# Mutational analysis of an antibody Fv designed against an AsnC family regulator

The target is an AsnC family transcriptional regulator from Robiginitomaculum sp., possibly a single domain of it.

Target sequence: MSAALDKLDVKILDVIQHDASLNSKSIGERVGLSSSPCYRRIKRMEDDGIVEQRVARLSRRDLGFRFGAFVEIKLKQPNYNNIIMFELAMLALPEVLLCRGVSGDVDFILHVVTLELSQFDVFLHSNILSMDIVSGVSSRVIVRCTKDSVVLPLKYIDV

Starting Fv: VH: EVQLVESGGGLVQPGGSLRLSCAASGFIFRSLVSHWVRQAPGKGLEWVASIVLYYNKPYYADSVKGRFTISADTSKNTAYLQMNSLRAEDTAVYYCARNSRGGSGNAMVYWGQGTLVTVSS VL: DIQMTQSPSSLSASVGDRVTITCRASQSIINNVAWYQQKPGKAPKLLIYSNSYLQSGVPSRFSGSRSGTDFTLTISSLQPEDFATYYCQQLNYPPRWTFGQGTKVEIK

The predicted pose of the binder on its target:
């Protein structure tokens, strides 16, 4: 841990993670701080990297991103060069929302979104199946999204 | 906000050494690639070196391979370029740059102000 | 290594003109060209990433496109603040990222 958090820091984080649009005054009112001390705590946590970003969450369905899949990737040889090659390639692809290195019988799990199935097929052939380092690709089409949260269960933090 | 500040530039004789530093503040992403890009007076941009921070894996342009070493200290949010066996053609403004995990691919989103290295007798 | 040949090396244009700058890659690359603007005495500024995606805060008069190994930056209606030098960069694998030689856009 790069920095020690106190109970007020955790309360601020809980407010921010539910509504990042609030200013320091509004956050302060919710946690029992005036605007200036609240701002300084938030600024410190941003500078320390505890608050990674403040962004809006968008509706994929309502914007027309109607197709999603988790894609399992197996590399031919999962050495560091091939892992870096794959990761840098995935960073360049806007359709890839997540790329996670995993343990077990596959090397990566991707979360891929497109407007429709035909675009997903083109995406796979153009960007994944074309890579010589990839030996296996298995797609799991997302048929329903019951929960898609980035909210951390902050009550588990011992402060 | 992310800020990058280069330091360590100066005047040095051919064959000499310098160590450049790039201090990052507001740094958010642990998987960032850190870069050095140079620009000789009146010339274009030239990629020099990059380091994939998570793996500590460096990459070098052929013009500097064997003479320059890129490194990083993630606990200090600082990248370094150790330049040895300097030549007159290494004279340039040296920029550090970083990509962003936040959706701009591998592009160099963040740039420092540059530090001048002059290699002259 | 992938060579990026940028053309023209310079051009003169008037405010309101449509300006087109081209980079040609020496071999096929996958969706991985960035464009930068640089003004004298300043660091480069990212305009376009992944061939055609506009960086946050960049005016919509800038656009990028690809046709085969040719990558194009277009400024639809040149403004006074757009007089600068523009660079393309390939970001393909392996990580040997190269810039084009630059295009200086000057006021006519």
């Amino acid at each position: 841990m790069s920095a020690a958090l106190d109970k007020l820091d955790v309360k601020i984080l809980d407010v921010i993670q539910h509504d990042a649009s609030l200013n320091s005054k509004s956050i302060g009112e919710r946690v029992g701080l005036s605007s200036s001390p609240c701002y300084r705590r938030i600024k410190r946590m941003e500078d320390d990297g505890i608050v990674e970003q403040r962004v809006a969450r968008l509706s994929r369905r309502d914007l027309g991103f109607r197709f999603g899949a988790f894609v399992e990737i197996k590399l031919k040889q999962p050495n560091y060069n091939n892992i870096i090659m794959f990761e840098l390639a995935m960073l360049a692809l806007p359709e890839v929302l997540l790329c996670r290195g995993v343990s077990g019988d596959v090397d990566f799990i991707l979360h891929v979104v497109t407007l429709e199935l035909s675009q997903f097929d083109v995406f796979l052939h153009s960007n994944i199946l074309s890579m010589d380092i990839v030996s296996g690709v298995s797609s799991r089409v997302i048929v329903r999204c019951t929960k898609d949260s980035v909210v951390l269960p902050l009550k588990y933090i011992d402060v | 906000e992310v800020q990058l500040v280069e330091s360590g530039g100066g005047l040095v004789q051919p064959g000499g050494s310098l160590r450049l530093s790039c201090a990052a503040s507001g740094f958010i992403f642990r998987s960032l690639v850190s870069h050095w890009v140079r620009q000789a007076p009146g010339k274009g941009l030239e990629w020099v070196a990059s380091i994939v921070l998570y793996y500590n894996k460096p990459y070098y342009a052929d013009s500097v391979k064997g003479r320059f070493t890129i490194s990083a200290d993630t606990s200090k949010n600082t990248a370094y370029l150790q330049m040895n066996s300097l030549r007159a053609e290494d004279t340039a403004v040296y920029y550090c740059a970083r990509n962003s995990r936040g959706g701009s691919g591998n592009a160099m989103v963040y740039w420092g102000q540059g530090t001048l290295v002059t290699v002259s007798s | 290594d992938i060579q990026m040949t940028q053309s023209p090396s310079s051009l003169s244009a008037s405010v309101g003109d449509r300006v087109t700058i081209t980079c040609r890659a020496s071999q096929s690359i996958i969706n991985n060209v960035a464009w930068y603007q640089q003004k004298p005495g300043k660091a480069p500024k990212l305009l376009i990433y992944s061939n055609s995606y506009l960086q946050s805060g960049v005016p919509s008069r800038f656009s990028g496109s690809r046709s085969g190994t040719d990558f194009t930056l277009t400024i639809s209606s040149l403004q006074p603040e757009d007089f600068a030098t523009y660079y393309c960069q390939q970001l393909n694998y392996p990580p040997r990222w190269t810039f084009g030689q630059g295009t200086k856009v000057e006021i006519k």

The site centres on a helical stretch from Tyr80 to Ala92, flanked by loop residues including Glu52 and Pro94. Binder residues carry the prefix VH or VL and are numbered sequentially along each chain; unprefixed residues belong to the target. Every structure and effect described here is computed by a predictive model rather than measured. Each trial is compared with the parent sequence, meaning the best design up to that point.

Trial 1. VH Asn106Phe replaces a CDR-H3 residue that rests against Leu88 and hydrogen-bonds to its backbone. By the model, the variant is far less likely to bind, and the parent sequence stands. The Fv can no longer be placed reliably on the target. Phenylalanine cannot supply the side-chain hydrogen bond and may be too bulky so near the helix.

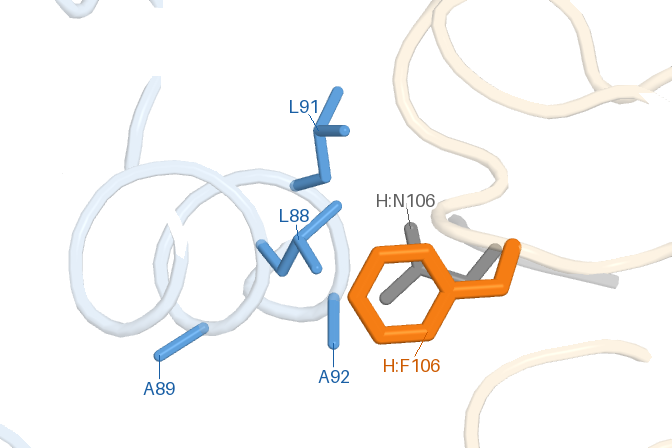
VH Asn106Phe beside Leu88, Ala89, Leu91 and Ala92, with the old side chain gray, the new one orange and target residues blue. Throughout, dashed lines are the polar contacts of just the one model drawn; a bond that most other predictions lack is treated as absent in the text.

Trial 2. VH Tyr59Leu alters a CDR-H2 residue that grazes Ile84. Binding is predicted to be less likely, so tyrosine stays. The leucine only brushes Leu88, and although CDR-H1 gains contacts with Gly49 and Leu91, VH Tyr55 loses Ile83. The original ring may help position its loop.

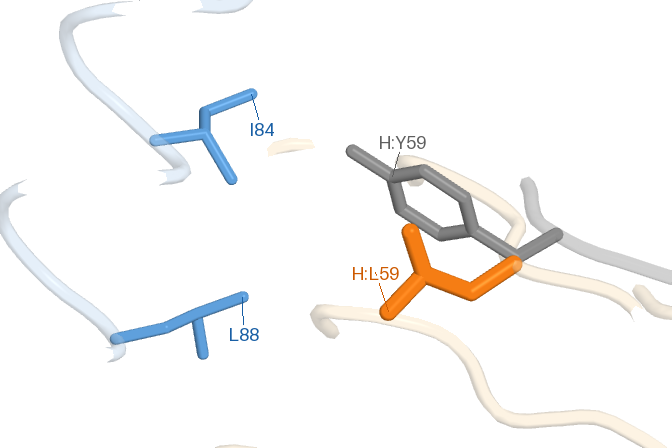
VH Tyr59Leu with Ile84 and Leu88.

Trial 3. VH Ile28Asn and VL Asn32Phe are made together; the isoleucine lies against Glu52, while the VL asparagine just reaches Ala92. The model finds this variant more likely to bind, and both mutations enter the parent sequence. VH Asn28 contacts Gly49 and hydrogen-bonds to its backbone, VL Phe32 covers Ala92, and VH Asn106 gains Leu91. The new bond or the added nonpolar packing could be responsible, but this trial cannot separate them.

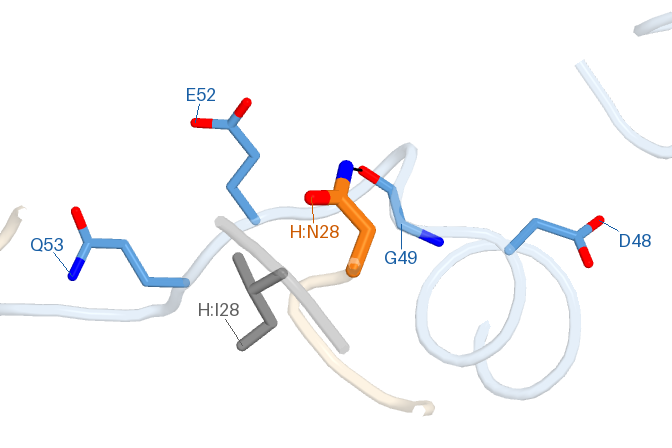
VH Ile28Asn with Asp48, Gly49, Glu52 and Gln53.

Trial 4. VH Arg101Tyr changes a CDR-H3 residue that lightly touches Leu91 and, in the starting complex, lies near the target's like-charged Arg100. The variant is computed to be less likely to bind and is set aside. Tyrosine finds no stable contact, and the Fv shifts, with VL Phe32 gaining Leu93 and VL Tyr93 losing Ile84. Any relief of charge repulsion is apparently outweighed.

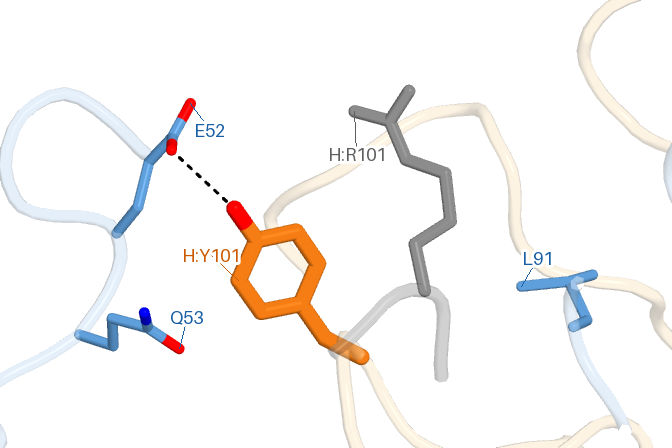
VH Arg101Tyr with Glu52, Gln53 and Leu91.

Trial 5. VH Tyr55Val replaces a CDR-H2 ring that sits among Tyr80, Ile83, Ile84 and Glu87 and hydrogen-bonds to the glutamate. Binding becomes less likely in the model, and tyrosine is retained. Valine reaches only Ile84, and the Fv moves. VH Tyr54 now bonds to Glu87, but this seemingly cannot replace a ring spanning two helical turns.

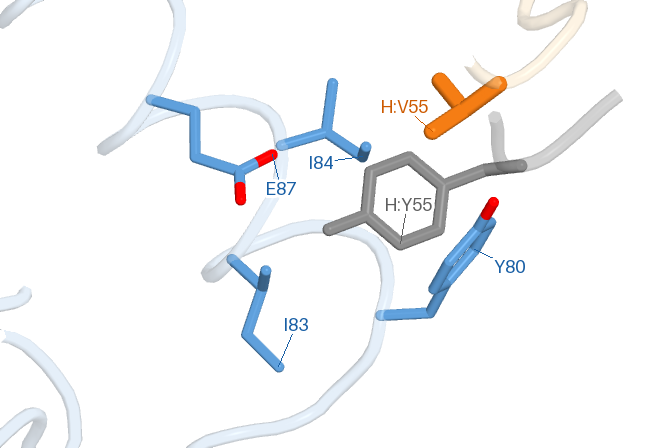
VH Tyr55Val with Tyr80, Ile83, Ile84 and Glu87.

Trial 6. VL Ser50Ala alters a CDR-L2 residue that hydrogen-bonds to the backbone of Ala92. The model judges the variant less likely to bind, so serine remains. Alanine keeps only marginal contact with Ala92, and VH Tyr55 loses Ile83. Since the two side chains differ only by a hydroxyl, the missing bond is the probable cause.

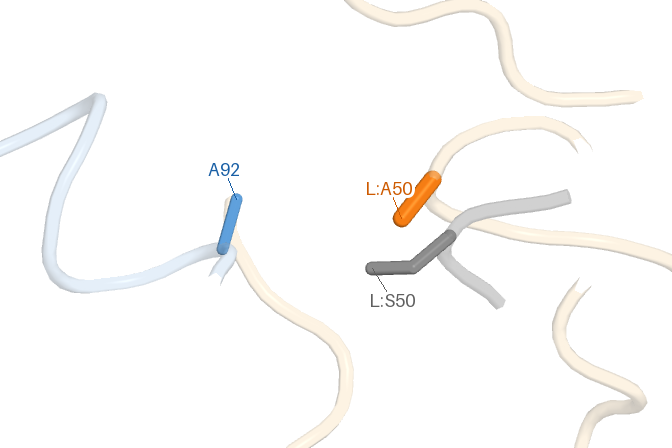
VL Ser50Ala beside Ala92.

Trial 7. VH Leu32Tyr changes a CDR-H1 residue that leans on Leu91. This design is predicted to be more likely to bind and becomes the parent sequence. Tyrosine keeps Leu91, extends across Glu87 and Leu88, and hydrogen-bonds to Glu87. A ring with a polar tip plausibly suits this junction of leucines and a carboxylate, enough to offset the contacts that other binder residues lose with Gly49, Ile84 and Leu91.

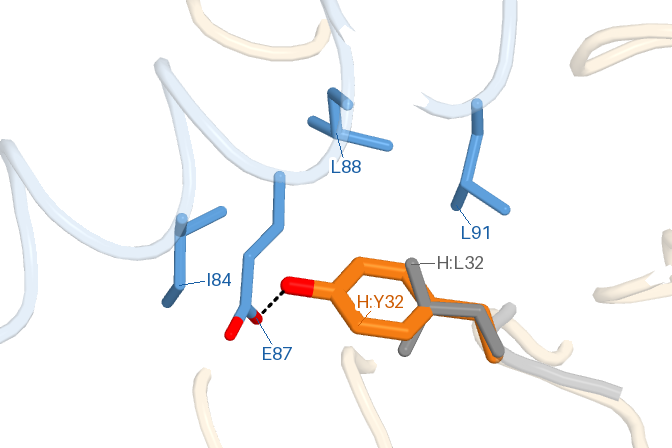
VH Leu32Tyr with Ile84, Glu87, Leu88 and Leu91.

Trial 8. VH Tyr32Pro and VH Tyr59Arg replace, respectively, the ring on Glu87, Leu88 and Leu91 and a ring skimming Asn81 and Ile84. By the model, binding is far less likely, and neither is kept. Proline contacts only Leu91, arginine hydrogen-bonds to Asn81, and the Fv is displaced. Lost helix coverage or a proline-distorted CDR-H1 could explain the result, although the arginine may contribute.

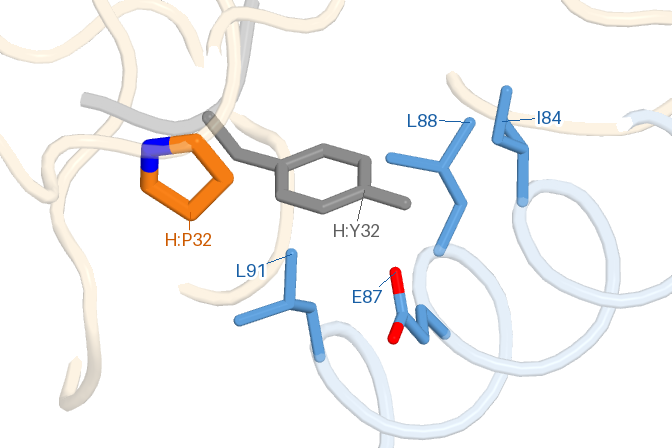
VH Tyr32Pro with Ile84, Glu87, Leu88 and Leu91.

Trial 9. VL Phe32Leu alters the CDR-L1 ring that now lies over Ala92 and Leu93. The variant is modelled as less likely to bind, so phenylalanine stays. Leucine scarcely reaches Ala92; elsewhere VH Val52 loses Ile84 and VL Tyr93 gains Leu88. Hydrophobicity alone appears insufficient here, which suggests that the broad ring contributes to the gain in trial 3.

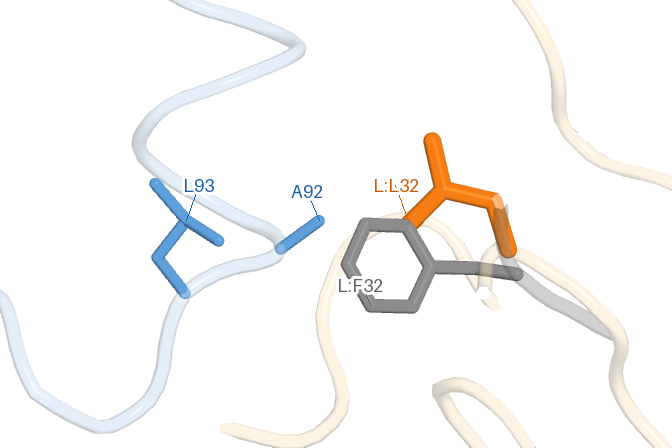
VL Phe32Leu with Ala92 and Leu93.

Trial 10. VH Arg30Lys is paired with VH Tyr32Phe. The arginine grazes Glu52 and Gln53, while the tyrosine covers Glu87, Leu88 and Leu91 and bonds to Glu87. The model makes the pair less likely to bind, leaving the parent sequence unchanged. Lysine brushes only Glu52, and phenylalanine preserves the packing without the hydrogen bond. This points to a role for the hydroxyl, though an effect of the lysine cannot be excluded.

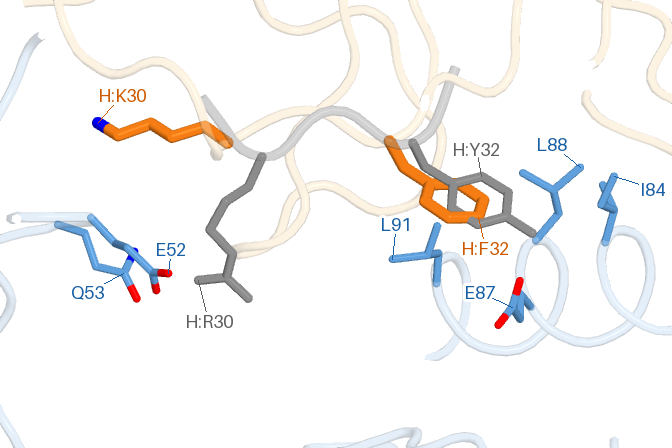
VH Tyr32Phe and VH Arg30Lys with Glu52, Gln53, Ile84, Glu87, Leu88 and Leu91.

Trial 11. VH Arg101Tyr recurs, now alongside VH Tyr32, with the arginine still at the edge of Leu91. Binding is again predicted to be less likely, and arginine is kept. This time tyrosine settles against Leu91, and VL Trp97 gains Leu88. These added contacts do not explain the outcome.

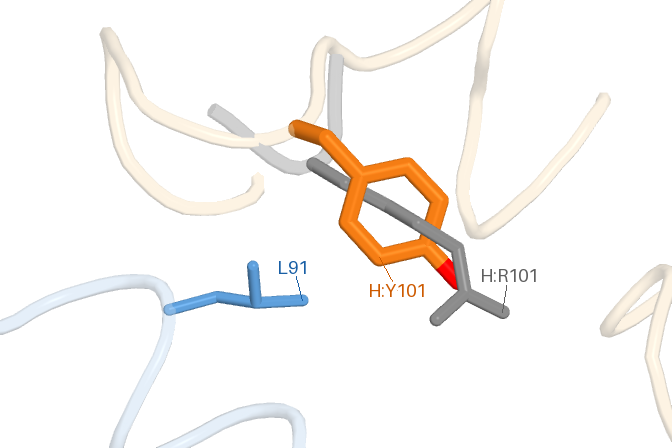
VH Arg101Tyr beside Leu91.

Trial 12. VH Asn28Thr replaces a residue that now rests against Glu52. The variant is about as likely to bind, by the model, and the parent sequence is retained. Threonine makes no persistent target contact, so the asparagine's contact probably matters little in this background.

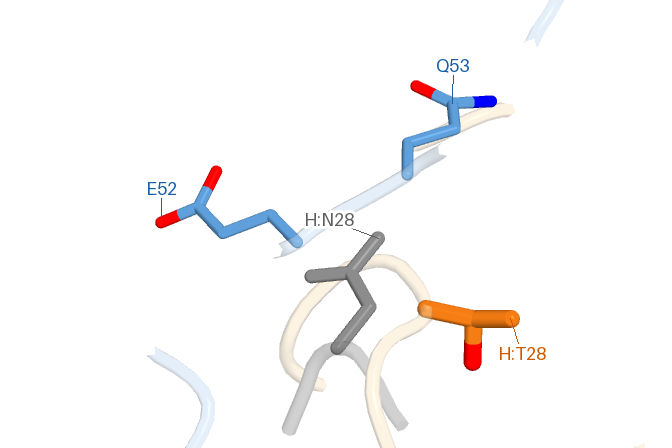
VH Asn28Thr with Glu52 and Gln53.

Trial 13. VH Phe29Arg changes a CDR-H1 residue with no consistent target contact. The model finds binding more likely, and the mutation is carried forward. Arginine lightly touches Asp48 and Gly49, while VL Tyr93 gains Ile84 and VL Trp97 gains Leu88. Attraction to the acidic run of Glu46, Asp47 and Asp48 is a plausible cause, as is closer seating of VL on the helix.

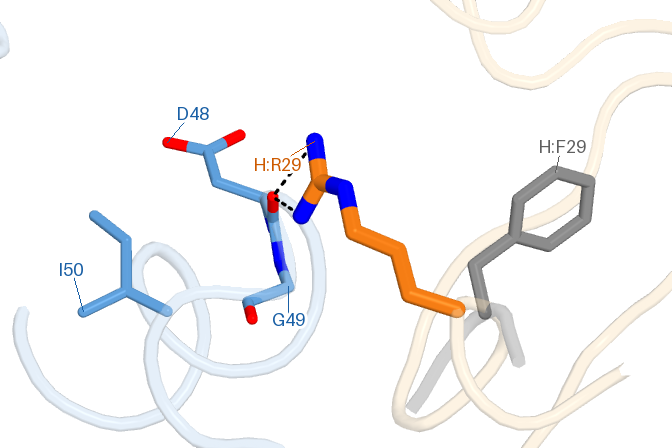
VH Phe29Arg with Asp48, Gly49 and Ile50.

Trial 14. VH Arg29Tyr and VH Gly105Tyr are introduced together; the arginine skims Asp48 and Gly49, and the glycine skims Leu91 and Ala92. The variant is computed to be less likely to bind and is not adopted. VH Tyr29 just reaches Glu52, VH Tyr105 forms a backbone-to-backbone hydrogen bond with Leu91, and VH Arg30 loses its bond to Gln53. Removing positive charge near the acidic run may be costly, but the two mutations are confounded.

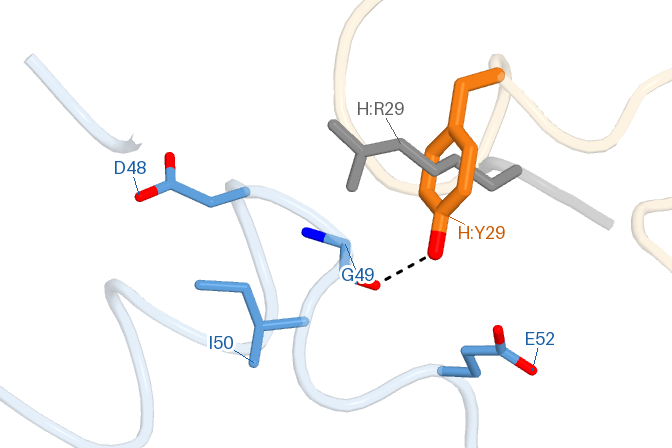
VH Arg29Tyr with Asp48, Gly49, Ile50 and Glu52.

The best design is that of trial 13, which carries VH Ile28Asn, VH Phe29Arg, VH Leu32Tyr and VL Asn32Phe. By the model, it is far more likely to bind than the starting Fv, and its interface is predicted with confidence.

Final Fv: VH: EVQLVESGGGLVQPGGSLRLSCAASGFNRRSYVSHWVRQAPGKGLEWVASIVLYYNKPYYADSVKGRFTISADTSKNTAYLQMNSLRAEDTAVYYCARNSRGGSGNAMVYWGQGTLVTVSS VL: DIQMTQSPSSLSASVGDRVTITCRASQSIINFVAWYQQKPGKAPKLLIYSNSYLQSGVPSRFSGSRSGTDFTLTISSLQPEDFATYYCQQLNYPPRWTFGQGTKVEIK

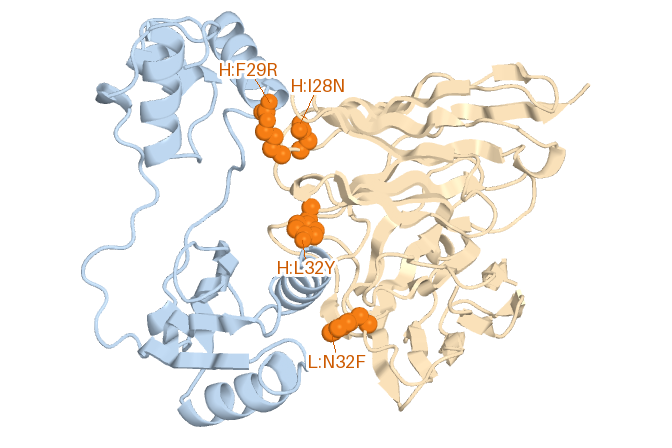
The final complex, with the target pale blue, the binder pale orange and side chains that differ from the start as orange spheres.

The predictions favor a binder that covers the target's Tyr80 to Ala92 helix with aromatic rings and well-placed hydrogen bonds. VH Tyr32 and VH Tyr55 each combine nonpolar packing with a bond to Glu87, and VL Phe32 covers Ala92. Small polar side chains, VH Asn106 and VL Ser50, engage the backbone at Leu88 and Ala92. Further contacts, untested by mutation, come from VL Tyr93, Pro95 and Trp97 around Leu88 and from VH Phe27 around Glu52. At the periphery, arginine is favored over the aromatic residues tried at VH 29 and VH 101, whereas VH 28 accepts asparagine or threonine. The predictions disfavor exchanging the helix-facing rings, including VH Tyr59, for smaller aliphatic residues, removing the hydroxyl at VL 50, and especially placing a bulky ring at VH 106.